Interviewer: Which surface of AAR022Wp, a protein from Saccharomycetaceae, does this antibody Fv cover?

The target sequence is MTEEPVTKKKRVEGRDGVRPSPTADEPGMPRSTLYISNLNDQVKISTLRTNLYLLFSTFGEVLRIAMSPKLRGQAFVVLSTVDEANLAMISLKDESFFGKPLRIQFSKSDMKEV

The starting design is VH: EVKLVESGGGLVQPGGSLSLSCAASGFTFSSSLMTWVRQPPGKALEWLALIIEFENIVTTEYSASVKGRFTISRDNSQSILYLQMNALRAEDSATYYCTRARRKYNTPDYWGQGTTLTVSS VL: DIQMTQSPASLSVSVGETVTITCRATKNIYNVLAWYQQKQGRSPQLLVYAASKLADGVPSRFSGSGSGTQFSLRINSLQSEDFGNYYCQHNLYFRLTFGGGTKLEIK

Predicted starting complex, target first:
Amino acid sequence: MTEEPVTKKKRVEGRDGVRPSPTADEPGMPRSTLYISNLNDQVKISTLRTNLYLLFSTFGEVLRIAMSPKLRGQAFVVLSTVDEANLAMISLKDESFFGKPLRIQFSKSDMKEV
Amino acid sequence: EVKLVESGGGLVQPGGSLSLSCAASGFTFSSSLMTWVRQPPGKALEWLALIIEFENIVTTEYSASVKGRFTISRDNSQSILYLQMNALRAEDSATYYCTRARRKYNTPDYWGQGTTLTVSS
Amino acid sequence: DIQMTQSPASLSVSVGETVTITCRATKNIYNVLAWYQQKQGRSPQLLVYAASKLADGVPSRFSGSGSGTQFSLRINSLQSEDFGNYYCQHNLYFRLTFGGGTKLEIK
Repeated sequence: MTEEPVTKKKRVEGRDGVRPSPTADEPGMPRSTLYISNLNDQVKISTLRTNLYLLFSTFGEVLRIAMSPKLRGQAFVVLSTVDEANLAMISLKDESFFGKPLRIQFSKSDMKEV
Repeated sequence: EVKLVESGGGLVQPGGSLSLSCAASGFTFSSSLMTWVRQPPGKALEWLALIIEFENIVTTEYSASVKGRFTISRDNSQSILYLQMNALRAEDSATYYCTRARRKYNTPDYWGQGTTLTVSS
Repeated sequence: DIQMTQSPASLSVSVGETVTITCRATKNIYNVLAWYQQKQGRSPQLLVYAASKLADGVPSRFSGSGSGTQFSLRINSLQSEDFGNYYCQHNLYFRLTFGGGTKLEIK
């Protein structure tokens, strides 16, 4: 139970083209790919992608941002290392992004865990 | 080798305008995070603005001290960063630096030599 | 707005001493902090990024530490070329804010 956000804390799940799907059975196996949800779907995907790039680059090298019109309000952000991804997730949870708090978790991989 | 060369500084009267340029080479300019930082004589560094273009969408941010008066822009074909400065004030007198920020951590890691603006009557 | 308070404002020390400069943020900035050195008449140079990672070519006598709201730059066995100004800087949420600086002078 999450009770009191300090700045706008929220959690959500979803996926986009990336093979890992959200499974909530583990507390987020650390991976270099982050799953982002609760994005403002009234903002163009291209605008969201560029601003996600700028924001997440604060914490590491962003290799790819995957978004799809089929997965509204969702994105996958791939950073170069698991440590960078972990820092970004911890640092940016509930950060207000186009008027809505970000929800961030590690994506699930079907190959091997990092 | 990354190279940044600022130009366009000079003497301007209060209320005037001036455009600074920064010629960039040695890196992929169009995908880089670029910033302007200034330093009044004998004072601390002050960040002013940043610009990045991703998938043809330009994102800019400004410090409160210059928002509404200064405009950052770029010309990707010539690899030139610009800072248009309007409504200049005496407190805008400074050395102005162009920076490229690292792709990681958005941290300015290359700085030009600076160009000096003096605003006086 | 995240403000950065850097201390001390100046230090007068001798070659060979160990120096610690601190930087405090008004809000949690995690490890999103860099340190710069600026020698007289020169452009700033990056020393440390991500609070503790040394930039290329920076001597190992420099080290950064801290997280959250309190950060330090340590210079062990100070050399004559280390005198100058030092600035901390955060870039959390696209707000690149510098501290007020620390002037490091030879005693």

Designer: Mainly the helix from S46 to F59, the loop after it, and neighbouring residues such as E84, S91 and E95. The structures and binding outcomes here are all computed, and none has been measured. HC and LC mark the antibody's heavy and light chains, numbered sequentially along each; residues without a chain label are the target's.

At the start, CDR-H2 lies against R49, Y53 and L54, while CDR-H3 reaches S57, the loop and E84. CDR-L1 meets T58, F59 and S91, and CDR-L3 meets L54, L55 and E95.

Interviewer: How should the first trial, HC F54T+T59W, rank against the starting design?

Designer: Below it in predicted binding. In CDR-H2, HC F54 rests on R49 and Y53, and HC T59 on L54. The mutations shrink one side chain and greatly enlarge the other, and the variant's pose is too uncertain to read contacts from. Neither can be blamed alone. The starting design remains the parent sequence, the best so far, on which the next trial builds.

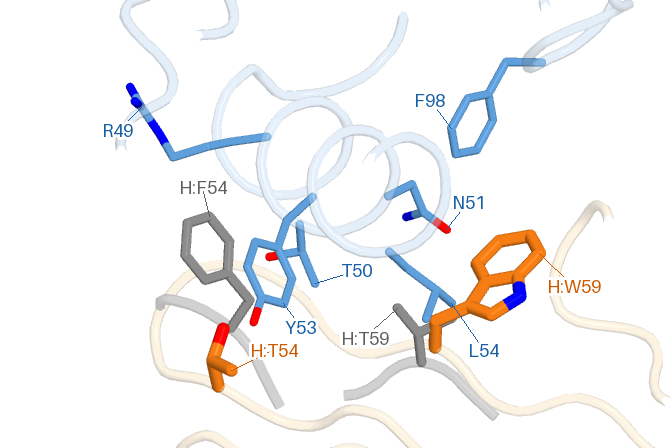
HC F54T+T59W laid onto the earlier pose near R49, Y53 and L54, with old side chains gray, new ones orange and target residues blue. Only one of the repeated predictions is pictured each time, with dashes for its possible hydrogen bonds; the text goes by what most predictions agree on, which may be fewer bonds.

Interviewer: Does LC F94A favour binding or disfavour it?

Designer: It is predicted to favour it greatly. The CDR-L3 phenylalanine lies against L54, whereas alanine only grazes L54 and T58. Elsewhere, HC F54 gains V62 and L63, and HC R103 gains E61, though some other heavy-chain contacts go. Removing the ring may let the whole Fv seat better. LC F94A enters the parent sequence.

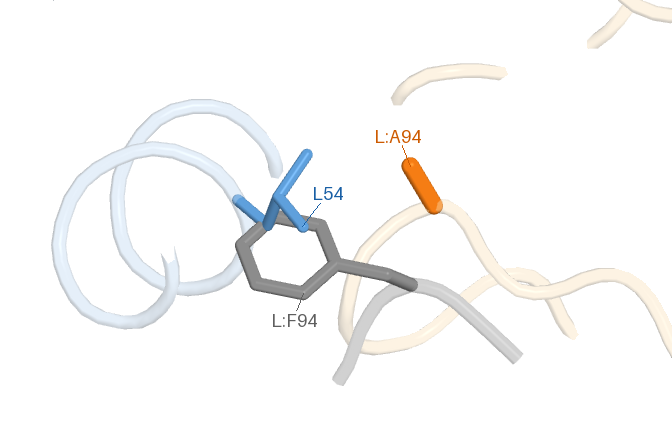
LC F94A beside L54, with the old binder laid onto the new pose.

Interviewer: Could HC F54L+E55D weaken the interaction?

Designer: Yes, the prediction is that it does. HC F54 spreads over Y53 and V62 through I65, while leucine keeps only Y53. HC E55 makes a salt bridge with R49 and a hydrogen bond to the I65 backbone; the shorter aspartate loses both and just brushes R64. In this pose the smaller pair seems to lack reach, and it is set aside.

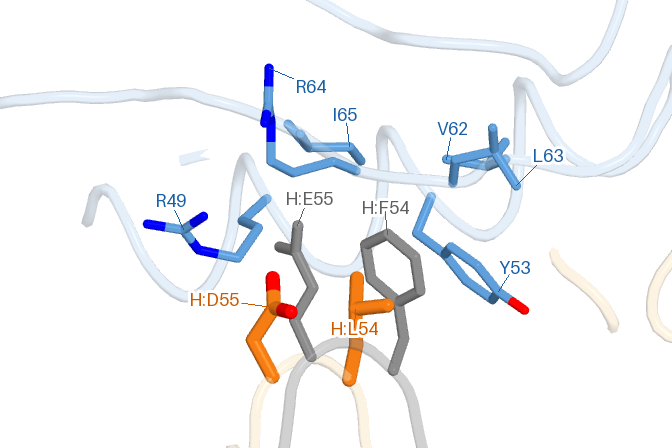
HC F54L+E55D with R49, Y53 and V62 through I65.

Interviewer: Does HC F54L alone strengthen or weaken the complex?

Designer: It weakens the modelled complex. Leucine again holds only Y53, the pose shifts, and the unchanged HC E55 loses R64 and its bond to I65. In this parent sequence, the ring appears to help hold its neighbour in place, so phenylalanine stays.

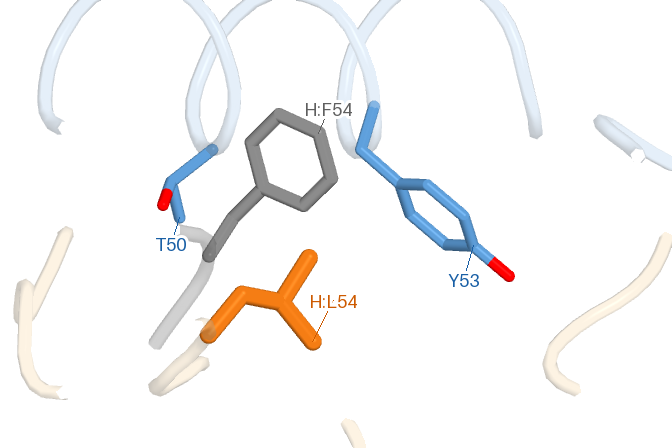
HC F54L near T50 and Y53, with the old binder laid onto the new pose.

Interviewer: Would you keep or drop HC F54L + LC Y93I?

Designer: Drop it; predicted binding suffers badly. The heavy-chain losses recur, and the pose shifts. In CDR-L3, LC Y93 lies against L54, L55 and F97 and hydrogen-bonds to E95. Isoleucine touches L55 and E95 but has no hydroxyl for that bond. The fall is larger than with HC F54L alone, suggesting that losing the tyrosine adds to the cost here.

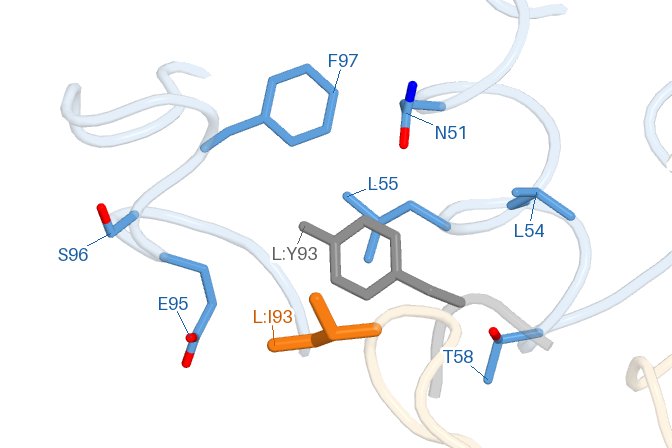
LC Y93I with nearby L54, L55, E95 and F97.

Interviewer: Where should LC R95E rank against the parent sequence?

Designer: Lower, by the prediction. This CDR-L3 arginine only skims N51, and glutamate makes no lasting target contact. LC L92 loses L55, and HC Y105 moves its backbone hydrogen bond from T58 to S57. The charge reversal may act indirectly, but the contacts give no clear explanation. Arginine stays.

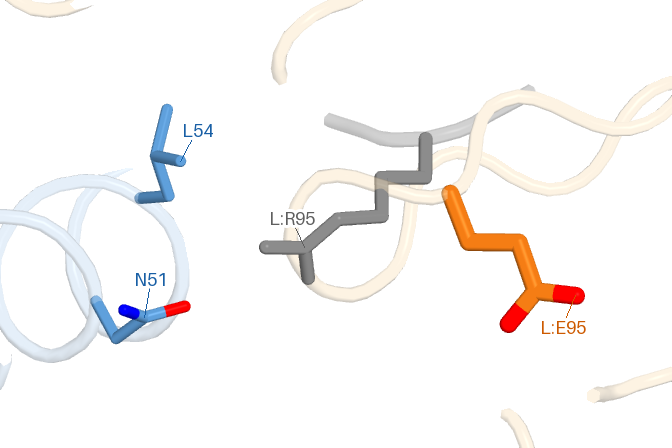
LC R95E near N51 and L54.

Interviewer: Is LC Y30F+V32A favourable or unfavourable for binding?

Designer: Favourable, as computed. Both sit in CDR-L1. LC Y30 touches S91 and L92 and hydrogen-bonds to E95; phenylalanine gives up that bond but lies against all of them, plus F59. Meanwhile, trimming LC V32 to alanine releases F59 and leaves only a light touch on T58. The smaller neighbour may let the ring settle onto this largely hydrophobic patch, though the mutations' effects cannot be separated. Both join the parent sequence.

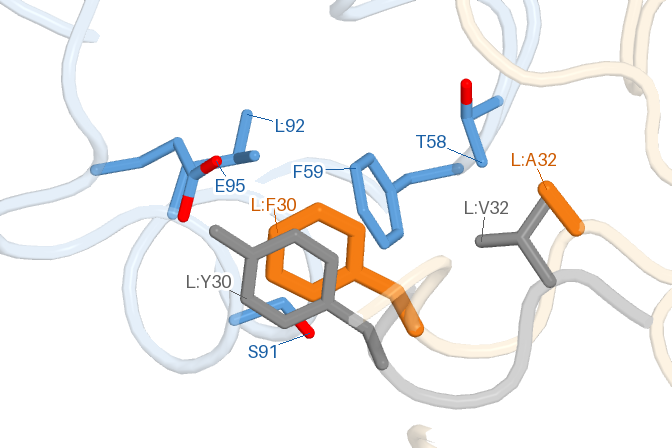
LC Y30F+V32A with T58, F59, S91, L92 and E95.

Interviewer: Might LC L92F weaken the interaction?

Designer: Unlikely; predicted binding stays similar. The CDR-L3 leucine hardly reaches L55 and T58, while phenylalanine lies against L55, F59, L92 and E95. But LC F30 loses L92 and E95, and LC Y93 loses F97. The new ring seems largely to take over surface already covered, and the parent sequence keeps leucine.

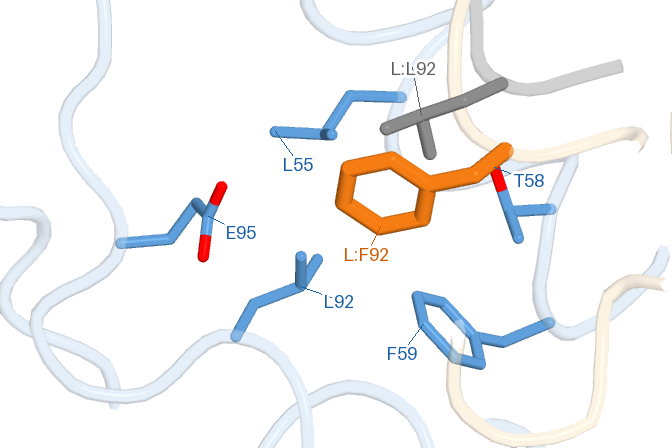
LC L92F among L55, T58, F59, L92 and E95.

Interviewer: Does LC F30W make the complex stronger or weaker?

Designer: Weaker, in the prediction. Tryptophan keeps phenylalanine's partners, F59, S91, L92 and E95, and adds a hydrogen bond to the S91 backbone. The contacts therefore don't explain the loss, although the larger ring may fit less comfortably. Phenylalanine stays.

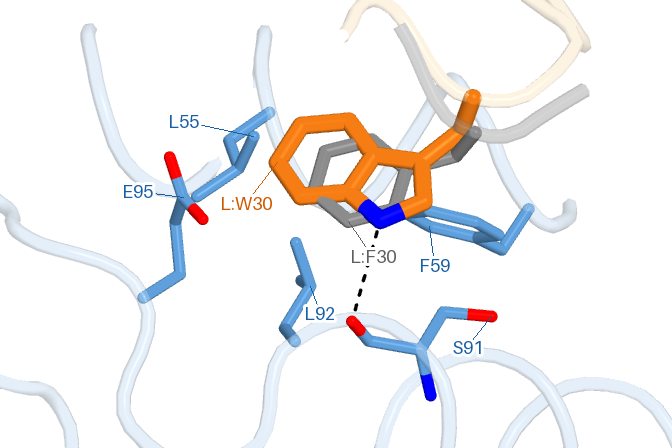
LC F30W with L55, F59, S91, L92 and E95.

Interviewer: On the current parent sequence, would you keep or drop HC F54L+E55D?

Designer: Keep it; predicted binding improves. The pose shifts, and leucine retains the ring's contacts with Y53, R64 and I65, giving up R49. Aspartate trades glutamate's salt bridge with R49 for one with R64 and preserves the hydrogen bond to the I65 backbone. HC L33 also gains Y53, and the framework residue HC E61 gains T50.

This same pair ranked lower before LC Y30F+V32A was present. Those light-chain changes apparently permit a seating in which the shorter side chains reach their partners. Both mutations are carried forward.

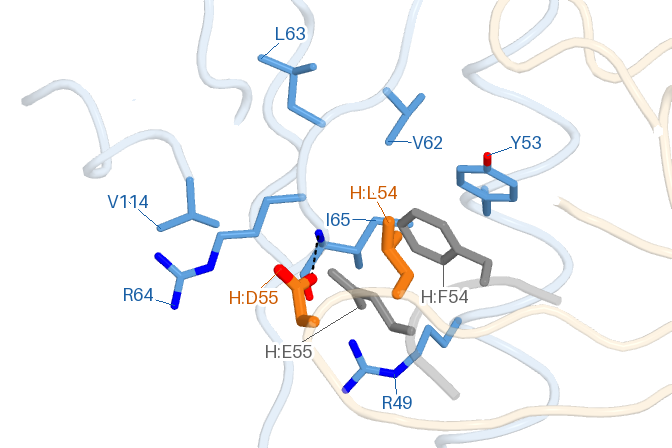
HC F54L+E55D with R49, Y53, R64 and I65.

Interviewer: How should HC S31D rank against this parent sequence?

Designer: About level in predicted binding. Neither serine nor aspartate at this CDR-H1 position has a steady target contact. HC L54 and HC D55 pick up polar contacts with R49, without a net benefit. The added charge seems too remote to matter, so serine stays.

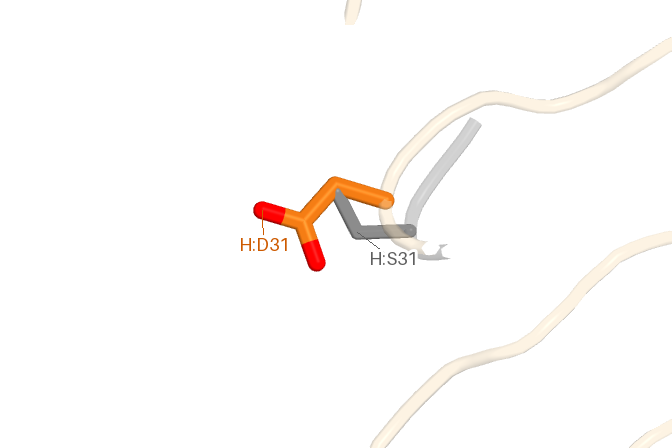
HC S31D, with no target residue close enough to be drawn.

Interviewer: Does HC I52L help binding or hinder it?

Designer: Neither, the prediction suggests. Both side chains rest on Y53 from CDR-H2, as suits hydrophobic residues of the same size. The extra R49 contacts appear again, while HC L33 loses Y53. The parent sequence is unchanged.

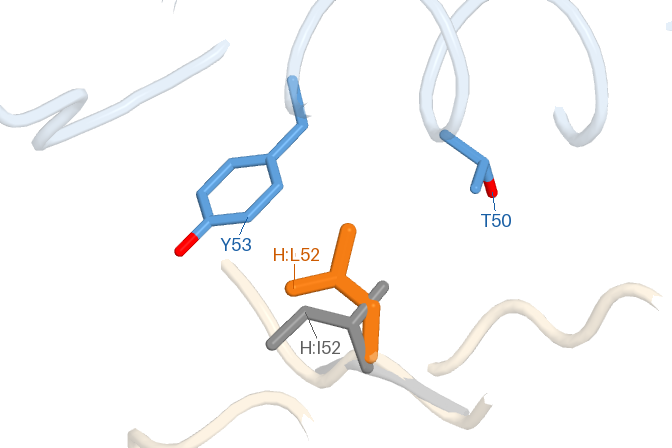
HC I52L beside T50 and Y53.

Interviewer: Could LC L92F+Y93F weaken the interaction?

Designer: Yes, it is expected to weaken it greatly. LC L92 now has a backbone hydrogen bond with L55; phenylalanine loses it, though it touches L55, T58 and L92. LC F93 keeps N51 and F97 but loses L55 and, lacking the hydroxyl, the bond to E95. Farther away, HC D55 switches its salt bridge from R64 to R49. Adjacent phenylalanines may unsettle the loop, but neither mutation is tested alone on this parent sequence. Both are discarded.

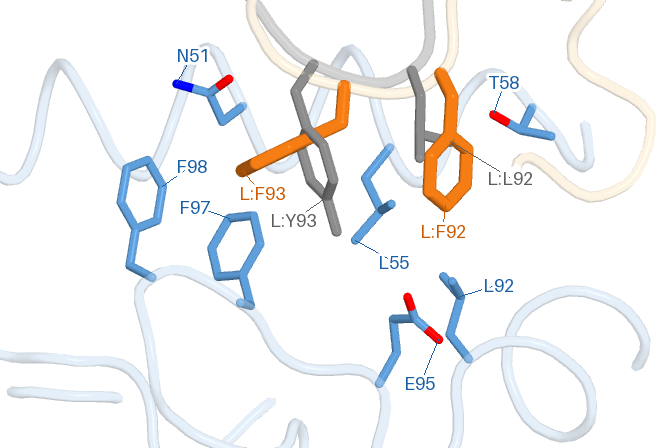
LC L92F+Y93F with N51, L55, T58, L92, E95 and F97.

Interviewer: Does LC Y93I alone strengthen or weaken the complex?

Designer: It does neither, as modelled. Isoleucine keeps L55 but gives up N51, F97 and the hydrogen bond to E95, while HC E61 gains a hydrogen bond to N51. So the E95 bond looks dispensable here, and its loss alone probably cannot explain the preceding trial. With no gain, tyrosine stays.

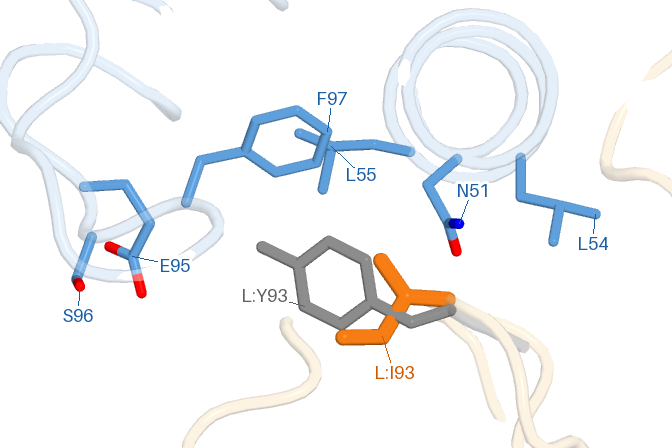
LC Y93I with N51, L54, L55, E95, S96 and F97.

Interviewer: Which design is best overall?

Designer: The one carrying HC F54L+E55D and LC Y30F+V32A+F94A. Its predicted binding is far better than the starting design's, and its interface is modelled with confidence.

Its sequence is VH: EVKLVESGGGLVQPGGSLSLSCAASGFTFSSSLMTWVRQPPGKALEWLALIIELDNIVTTEYSASVKGRFTISRDNSQSILYLQMNALRAEDSATYYCTRARRKYNTPDYWGQGTTLTVSS VL: DIQMTQSPASLSVSVGETVTITCRATKNIFNALAWYQQKQGRSPQLLVYAASKLADGVPSRFSGSGSGTQFSLRINSLQSEDFGNYYCQHNLYARLTFGGGTKLEIK

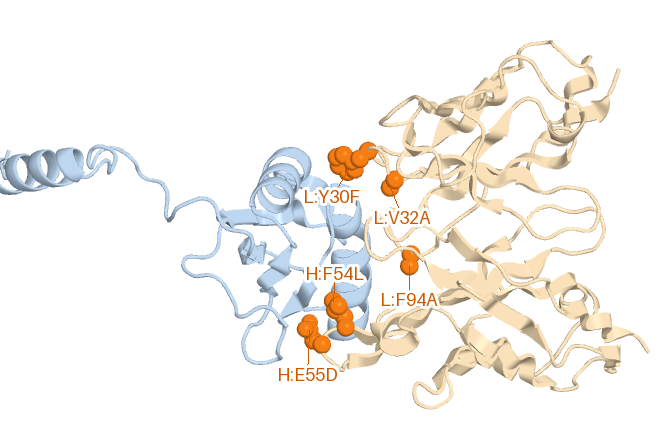
The whole final complex, with the target pale blue, the binder pale orange and side chains that differ from the start as orange spheres.

Interviewer: What does this target want from a binder?

Designer: The predictions favour a small side chain at LC 94, the clearest gain from a single mutation, and phenylalanine at LC 30, paired with alanine at LC 32, to cover F59, S91 and L92. With those in place, they favour leucine at HC 54 against Y53, R64 and I65, together with aspartate at HC 55 to pair with R64.

Hydrophobic HC 33 and HC 52 also cover Y53, with isoleucine or leucine serving at HC 52. LC L92 and LC Y93 hold L55, and isoleucine is tolerated at LC 93 in the final setting. CDR-H3, never mutated here, supplies salt bridges from HC R103 to E61 and HC K104 to E84, plus hydrogen bonds from HC Y105 and HC N106 to the helix.

The predictions argue against tryptophan at LC 30, glutamate at LC 95, phenylalanines at both LC 92 and LC 93, and HC F54T+T59W. They also disfavour shrinking HC F54 before CDR-L1 is changed. Extra contacts alone do not reliably improve the predicted fit, and a mutation's value can depend on the other chain.